A nanobody against Microcystis phage shock protein A

Target, phage shock protein A from Microcystis: MRDDLSNLRSSIIEVIALQKRAEQQYNQAQAEVLKWQERVKLALDKGDESLAQEANIKKKHHINTANIIKNQLEKLNIQVDKLKEKLPILERKINEKSIGSIDTIYRSAFERMEAKFMQSEASSQAIGELSPSDMERGFF

Starting nanobody, numbered sequentially along the chain: EVQLVESGGGLVQAGGSLRLSCAASGSIDLVLKTGWYRQAPGKQRVVVASISLLGVLRYSNSVKGRFTISRDNAKNTVYLQMNSLKPEDTAVYYCWLFDFNLKHYWGQGTQVTVSS

A model of the two together, with the target as the first chain:
């Protein structure tokens, strides 16, 4: 039971990191869509149909990337919500003495895990950038 | 339900090498951790190596530098490369998976025997 809590806490830190990376990658893909949309407009203003077509292909690529990441992020958010529900229950089972309300314990424990993630990411190199295909394969 | 099937165990002389494989099948949820435990005769099952969701590797002190855990997500398979084997490594090796629903899954185990 204590090993389960330790495994859950360390795993929550990683799930939060994955969530934040996916959010960052989504925002980056959306920024690329806006960039290439502007370049399509500029090419058309110059009458350069070939350049406009090339830019539009790149815009569509980034739209597809953003959609893949958005779908995976929605799935990940559901899993994070499940973890938020399970942590205080496990902590209560390990600690048989009366502790504060489950809501208070849950909120505090998750916030501590989130703070540790922000500190850890600032002080160590993140594992390489997540690709959409990595999120679609096997174990993840 | 998840099924784990280990393979690659056997008899080997001290100093030799073995590579264990664990194929996961069934309805696999998000995997928080996976890895290998071992149980020597008359002893408790103990962790050997694990790999986390983000790929963080952990090893027991007795196997550091000799064992390497890896995974192939496309094949739902986790591996344990065991080098410089010692008689003390003799045990039944179990594949282990910890999923997002806080469920533990275990394989049936594979015997590793290291002779002097």
């Amino acid at each position: 039971m204590r090993d389960d809590l330790s495994n859950l806490r360390s795993s929550i830190i990683e799930v939060i990191a994955l969530q934040k990376r996916a959010e960052q990658q989504y925002n980056q893909a959306q920024a690329e869509v806006l960039k290439w949309q502007e370049r399509v407009k500029l090419a058309l203003d110059k009458g350069d149909e070939s350049l406009a077509q090339e830019a539009n292909i790149k815009k569509k690529h980034h739209i597809n990337t953003a959609n893949i990441i958005k779908n995976q992020l929605e799935k990940l958010n559901i899993q994070v919500d499940k973890l938020k529900e399970k942590l205080p229950i496990l902590e209560r089972k390990i600690n048989e003495k009366s502790i504060g309300s489950i809501d208070t314990i849950y909120r505090s424990a998750f916030e501590r895990m989130e703070a540790k993630f922000m500190q850890s990411e600032a002080s160590s190199q993140a594992i390489g950038e997540l690709s959409p295909s990595d999120m679609e394969r096997g174990f993840f | 339900e998840v099924q784990l099937v280990e393979s690659g165990g056997g008899l080997v002389q001290a100093g030799g090498s073995l590579r264990l494989s664990c194929a996961a099948s069934g309805s696999i949820d998000l995997v928080l951790k996976t890895g290998w435990y071992r149980q020597a005769p008359g002893k408790q099952r103990v962790v050997v190596a694990s790999i986390s969701l983000l790929g963080v590797l952990r090893y027991s002190n007795s196997v550091k530098g000799r064992f390497t855990i890896s995974r192939d997500n496309a094949k739902n398979t986790v591996y344990l490369q065991m080098n410089s084997l010692k008689p003390e490594d003799t045990a039944v090796y179990y594949c282990w998976l910890f999923d997002f629903n806080l469920k533990h899954y275990w394989g049936q185990g594979t015997q590793v025997t290291v002779s002097s």

Every structure and binding outcome here comes from prediction, and nothing has been measured.

Candidate 1. What does L30F, in the binder's CDR1, do to the starting design? Result: It gives a predicted gain. The leucine rests against target F140, whereas the phenylalanine lies against target L18, K75, L76 and F139. Binder K33 loses its hydrogen bond to target S10, but framework R71 gains one to the backbone of target F140. The broad ring probably helps by covering more nonpolar surface. L30F is carried forward.

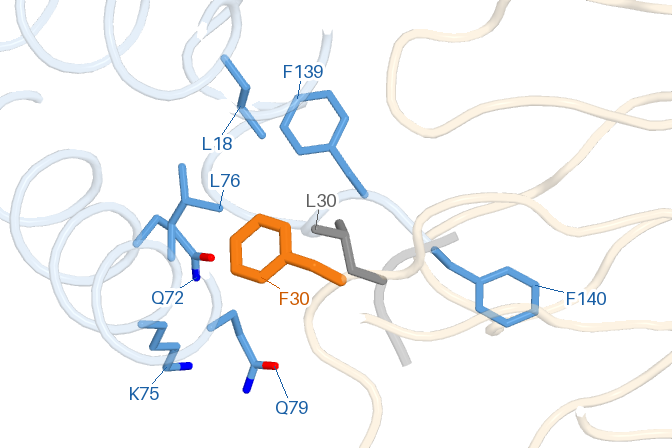
L30F beside target L18, K75, L76, F139 and F140, with the old side chain gray, the new one orange and target residues blue. Dashes in these pictures mark polar contacts in a single prediction; the text counts only contacts that most of the models share.

Candidate 2. How does the best design so far respond to L53T in CDR2? Result: The candidate is far inferior by the score. Binder L53 makes a backbone hydrogen bond to target E14 and nestles against E14, V15, L18 and F139. With threonine, no reliable bound arrangement emerges. A short, polar side chain that branches next to the backbone may be ill suited to this largely nonpolar patch.

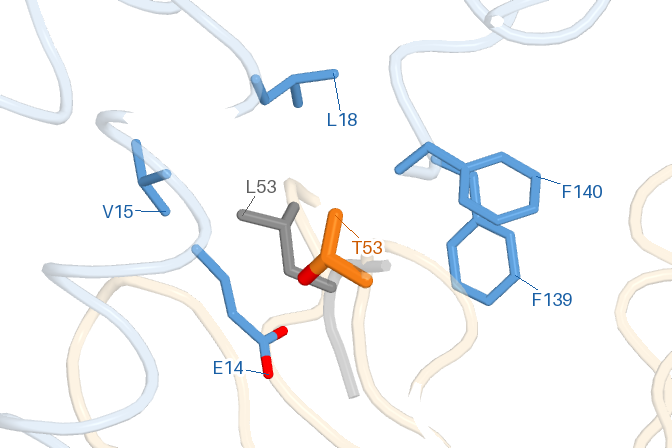
L53T with target E14, V15, L18 and F139.

Candidate 3. What happens with N101K, which puts a positive charge in CDR3? Result: A large predicted loss follows. The asparagine only grazes target K82 and K86, and the lysine only grazes K86. Binder F30 and L53 both lose touch with target L18, and binder D29 loses its backbone hydrogen bond to target F139. Repulsion from the target's lysines may contribute.

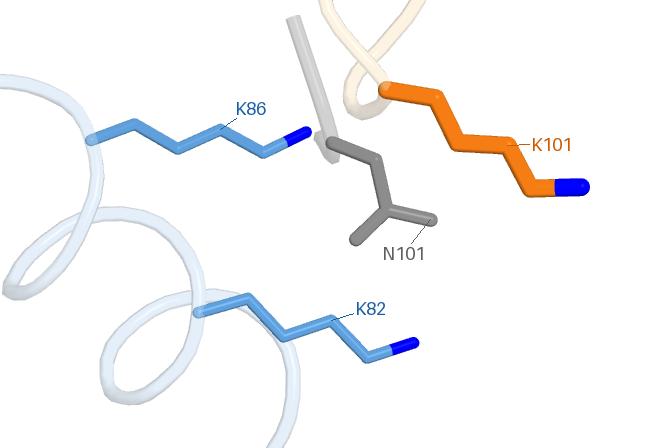
N101K near target K82 and K86.

Candidate 4. And what of a neutral swap at the same position, N101T? Result: This is a poorer predicted binder than the best design so far, though the drop is smaller than with lysine. Threonine just brushes target K86, while binder L54 parts from target L18 and binder N73 from target F139. Charge therefore cannot be the whole story. Asparagine may support the loop's shape, but its faint contacts do not settle the matter.

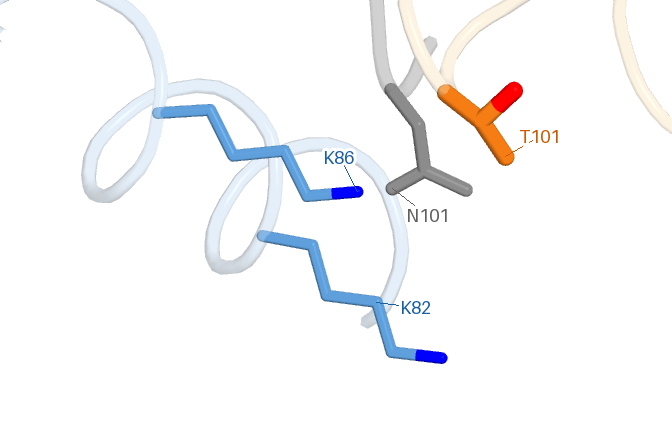
N101T near target K82 and K86.

Candidate 5. Does it matter if CDR1 takes L32I, exchanging leucine for its isomer? Result: The predicted loss is large. Binder L32 sits against target S11, and the isoleucine version cannot be placed on the target with confidence. Size and hydrophobicity hardly change, so shape is the likely cause: isoleucine branches one carbon closer to the backbone.

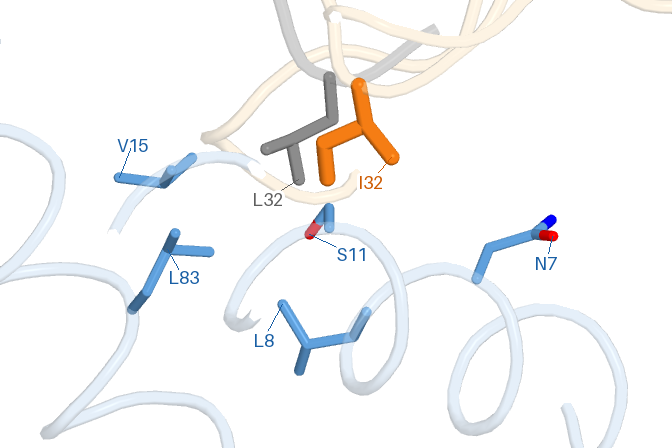
L32I among target N7, L8, S11, V15 and L83.

Candidate 6. How does L54N, a polar swap of similar size in CDR2, fare? Result: It makes a much poorer predicted binder. Binder L54 bonds to target E14 through its backbone and leans on E14, L18 and I127. Asparagine hydrogen-bonds to the backbone of E14 and still touches E14 and L18, but gives up I127. Next door, binder L53 loses its bond to E14 and its contact with target V15. A new salt bridge from binder R58 to E14 does not compensate, which suggests that the nonpolar fit matters more.

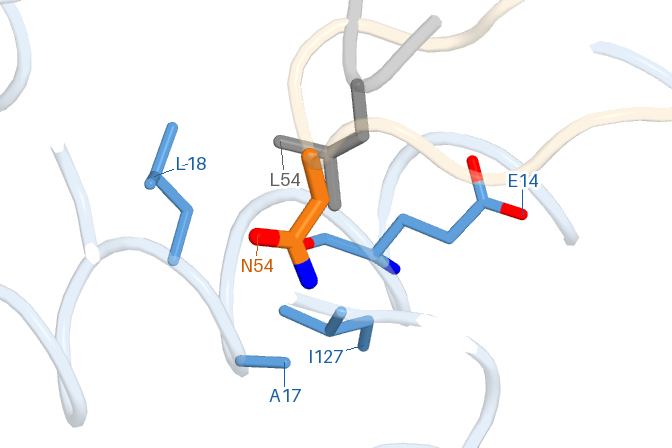
L54N with target E14, A17, L18 and I127.

Candidate 7. What comes of S52R, also in CDR2? Result: By the score, it is far inferior to the best design so far. The small hydroxyl of binder S52 hydrogen-bonds to target E14. Arginine could in principle pair with that glutamate, yet the prediction finds no convincing complex. There is probably too little room for so long a side chain.

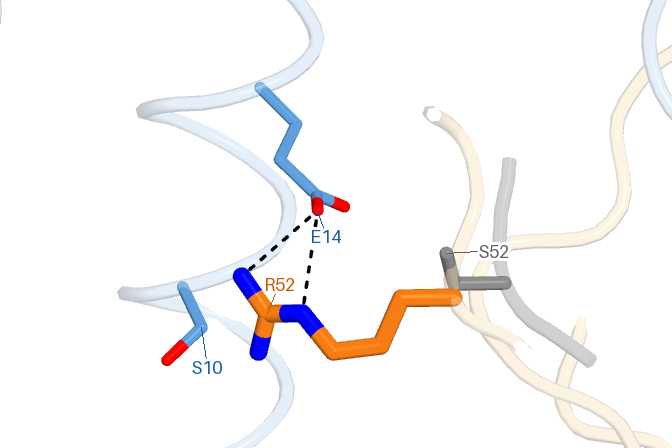
S52R beside target S10 and E14.

Candidate 8. What is the effect of F100S, trading a CDR3 ring for a small hydroxyl? Result: The candidate is a better predicted binder. The phenylalanine lies against target V15, L76 and Q79, while the serine hydrogen-bonds to target Q79 and K82. The binder also shifts its position. Its F30 leaves target L18 and K75 and meets Q79, its L32 reaches target L83, and its V31 touches target F139, although its D29 loses the backbone bond to F139. Serine seems to suit these polar partners and may free room for CDR1. The best design so far is now L30F/F100S.

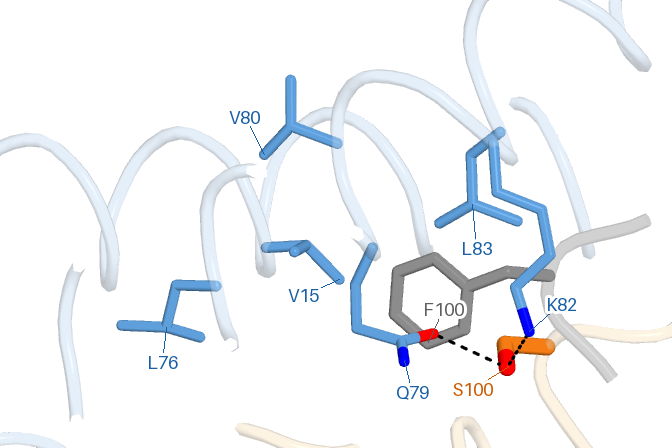
F100S with target V15, L76, Q79, K82 and L83.

Candidate 9. On this new background, how does L32F in CDR1 perform? Result: It brings a large predicted loss. The ring keeps the leucine's contacts with target S11 and L83 and adds V15. Elsewhere, however, binder V31 comes away from target F139, binder K33 stops resting on target N7, and binder S100 loses its hydrogen bond to target K82. The extra bulk may displace its neighbours. Taken with L32I, this points to a site that fits leucine's shape closely.

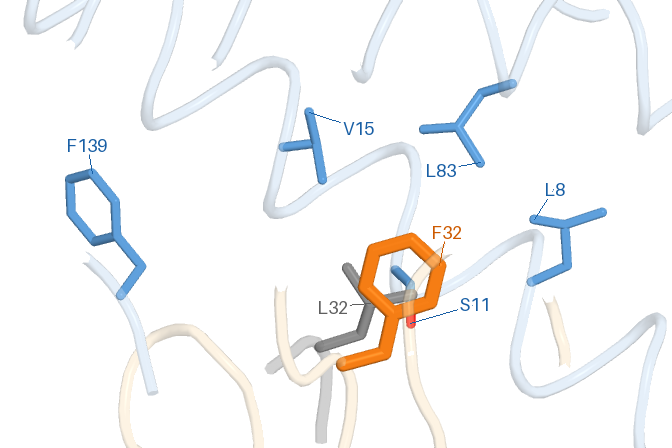
L32F among target S11, V15, L83 and F139.

Candidate 10. What if F30I puts an aliphatic side chain back at this CDR1 position? Result: The score rates it far inferior. Binder F30 presses on target L76 and Q79, but isoleucine only skims these residues and target F139. Binder S100 again loses its bond to target K82, and new hydrogen bonds involving binder R71 and N101 do not make up the difference. Phenylalanine has now outperformed both leucine and isoleucine, plausibly because of its reach and flat face.

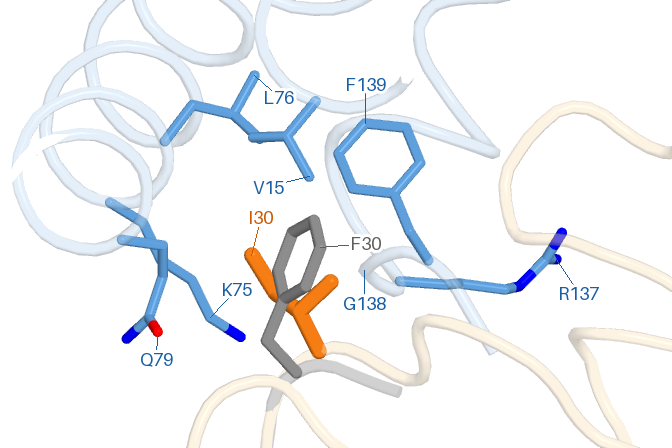
F30I near target L76, Q79 and F139.

Candidate 11. How does the CDR2 swap S52F turn out? Result: It is a far poorer predicted binder. Phenylalanine has no hydroxyl to reproduce serine's hydrogen bond to target E14, and no dependable binding position is found. Since a charged and an uncharged large residue fare alike here, crowding is a reasonable shared explanation.

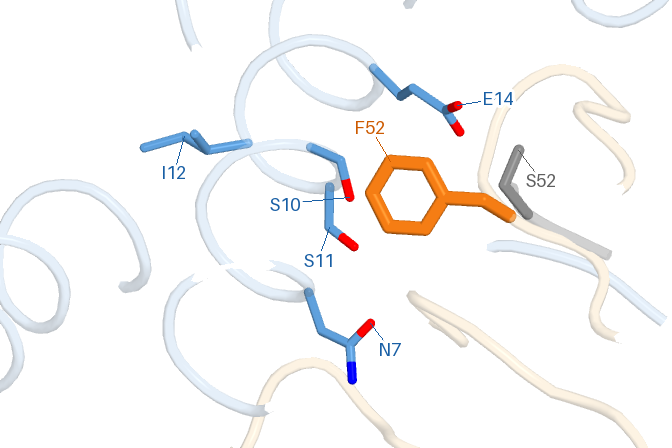
S52F, overlaid on the earlier design's pose, with target N7, S10, S11 and E14.

Candidate 12. What does trimming a CDR2 side chain with L54A do? Result: There is a predicted loss, milder than with asparagine. Alanine retains the backbone hydrogen bond and contact with target E14, but cannot reach target L18 or I127. Binder L53 also stops leaning on E14. Both swaps at position 54 give up I127, supporting the idea that leucine's nonpolar tip is useful there.

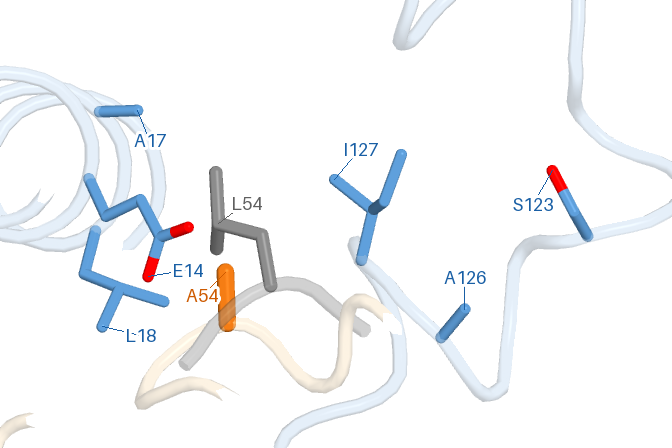
L54A with target E14, L18 and I127.

Candidate 13. Where does L102Y, an aromatic swap in CDR3, leave the design? Result: It is far inferior by the score. Tyrosine touches target L8 and K86 just as leucine does, but the binder moves. Its V31 separates from target F139, its L32 from target L83, and its H104 no longer rests on target D4. Making room for the ring apparently costs contacts across the interface.

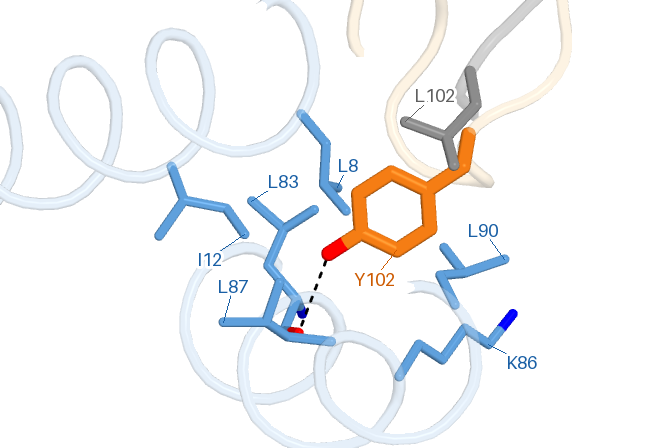
L102Y among target L8, L83, K86 and L87.

Candidate 14. What follows from K33T in CDR1? Result: The swap yields a poorer predicted binder. Binder K33 lies along target N7 and hydrogen-bonds to N7 and S10. Threonine makes only glancing contact with target S11. It can form hydrogen bonds, but is probably too short to reach the lysine's partners.

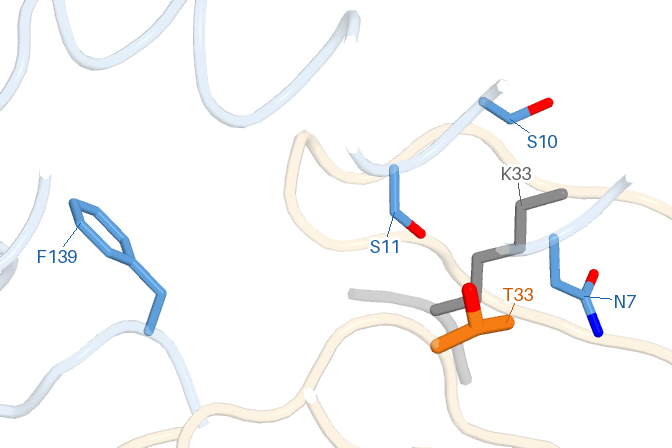
K33T beside target N7, S10 and S11.

Candidate 15. What does L97F in CDR3 change? Result: The score is essentially level. Binder L97 touches target F140, while the phenylalanine has no consistent partner on the target. Binder D29 gains a salt bridge to target K82, and binder K33 stops resting on target N7. These changes may offset one another, or the F140 contact may matter little. The best design so far keeps its leucine.

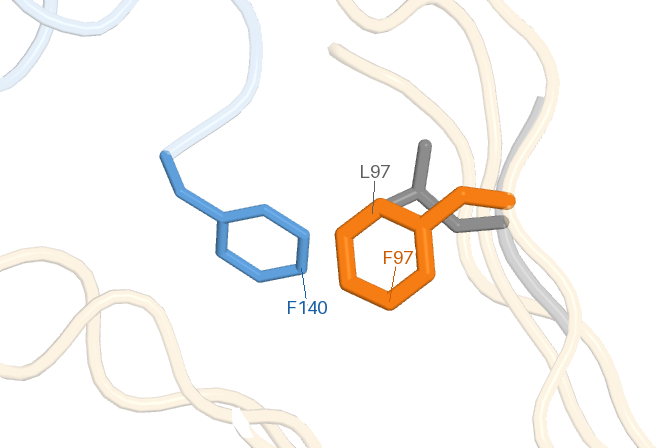
L97F near target F140.

Candidate 16. How does K33S, with a still smaller CDR1 side chain, compare with the best design so far? Result: It shows a predicted loss. The lysine's hydrogen bonds to target N7 and S10 disappear, and serine makes no lasting contact with the target. As with threonine, a hydroxyl on a short stalk seems unable to replace a long side chain ending in an amine.

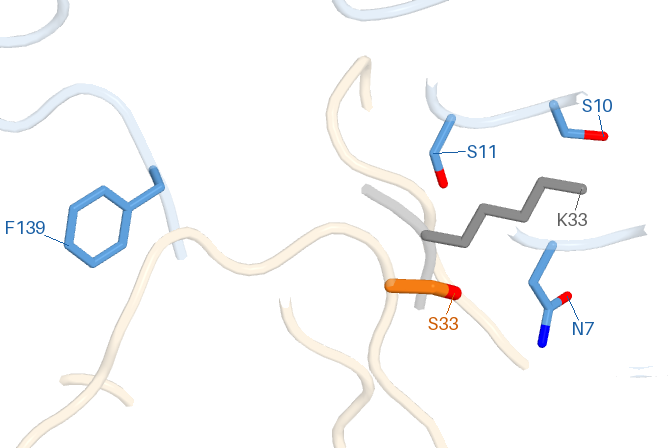
K33S beside target N7, S10 and S11.

Candidate 17. What happens when L102E places a negative charge in CDR3? Result: The candidate is inferior by the score. Glutamate touches the same target residues as leucine, L8 and K86, without forming a salt bridge to the lysine. The unchanged contacts do not explain the loss, though holding a carboxylate against nonpolar L8 may be costly.

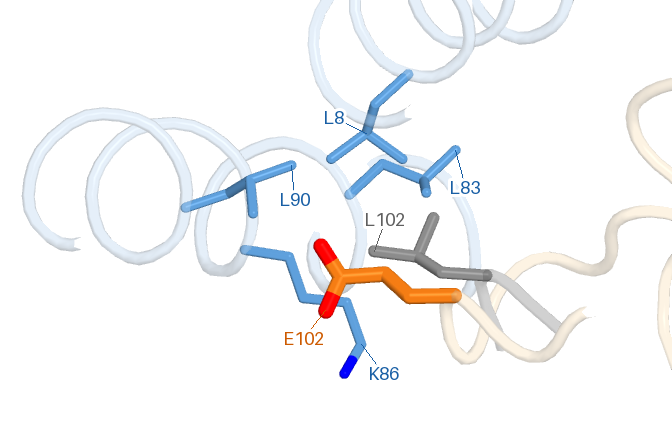
L102E among target L8, L83, K86 and L90.

Candidate 18. What is the outcome of L53A in CDR2? Result: It is a poorer predicted binder. Binder L53 bonds to target E14 through its backbone and fits against E14, V15 and F139, whereas alanine scarcely meets target E14 and L18. Binder V31 also loses target F140. Leucine's bulk probably seats the loop. The earlier, larger loss with threonine, on a different background, hints that polarity or branching adds a further penalty.

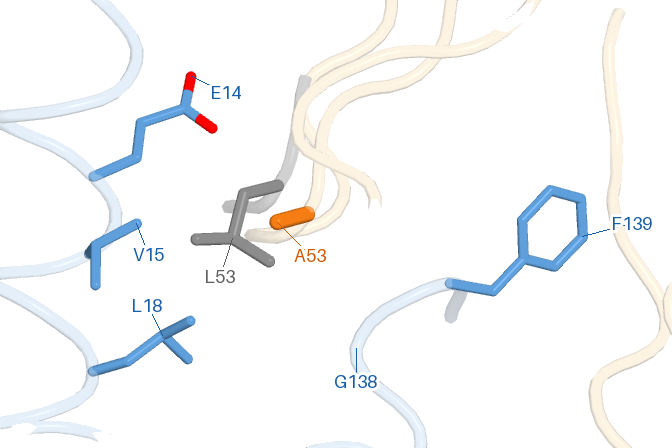
L53A with target E14, V15, L18 and F139.

The overall best design is L30F/F100S. It is a far better predicted binder than the starting nanobody, with moderate confidence in its modelled interface.

Its sequence: EVQLVESGGGLVQAGGSLRLSCAASGSIDFVLKTGWYRQAPGKQRVVVASISLLGVLRYSNSVKGRFTISRDNAKNTVYLQMNSLKPEDTAVYYCWLFDSNLKHYWGQGTQVTVSS

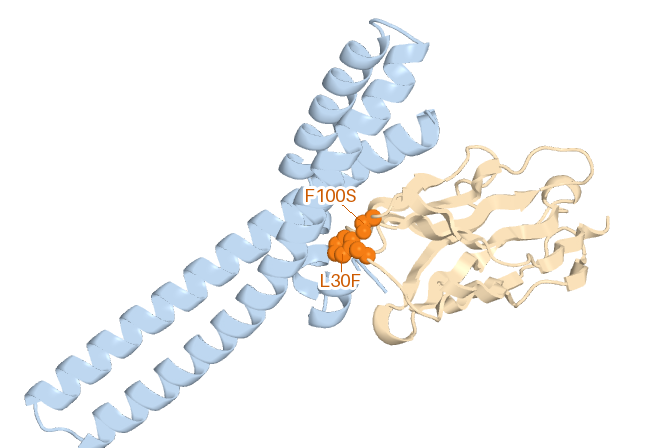
The whole final complex, with the target pale blue, the binder pale orange and the side chains that differ from the start as orange spheres.

What does this target want from a binder? The predictions favor closely fitted nonpolar side chains on its helices. In CDR1, that means an aromatic ring at binder position 30 against target L76 and Q79, and leucine at 32 against target S11 and L83. In CDR2, leucines at 53 and 54 cover target V15, L18 and I127 while their backbones bond to target E14. In CDR3, leucine at 102 meets target L8 and K86. The target's terminal F139 and F140 are cradled by CDR1 and nearby framework residues, though most of those positions are untested.

For polar contacts, the predictions favor matching length to the partner: a small serine at binder position 52 for target E14, a long lysine at 33 for target N7 and S10, and serine at 100 for target Q79 and K82. Asparagine at 101, which bonds to target K82 in the final design, is preferred over lysine or threonine. The predictions disfavor bulky residues at 52, rings at 32 or 102, isoleucine at 30 or 32, short side chains at 33, small or polar replacements at 53 and 54, and glutamate at 102.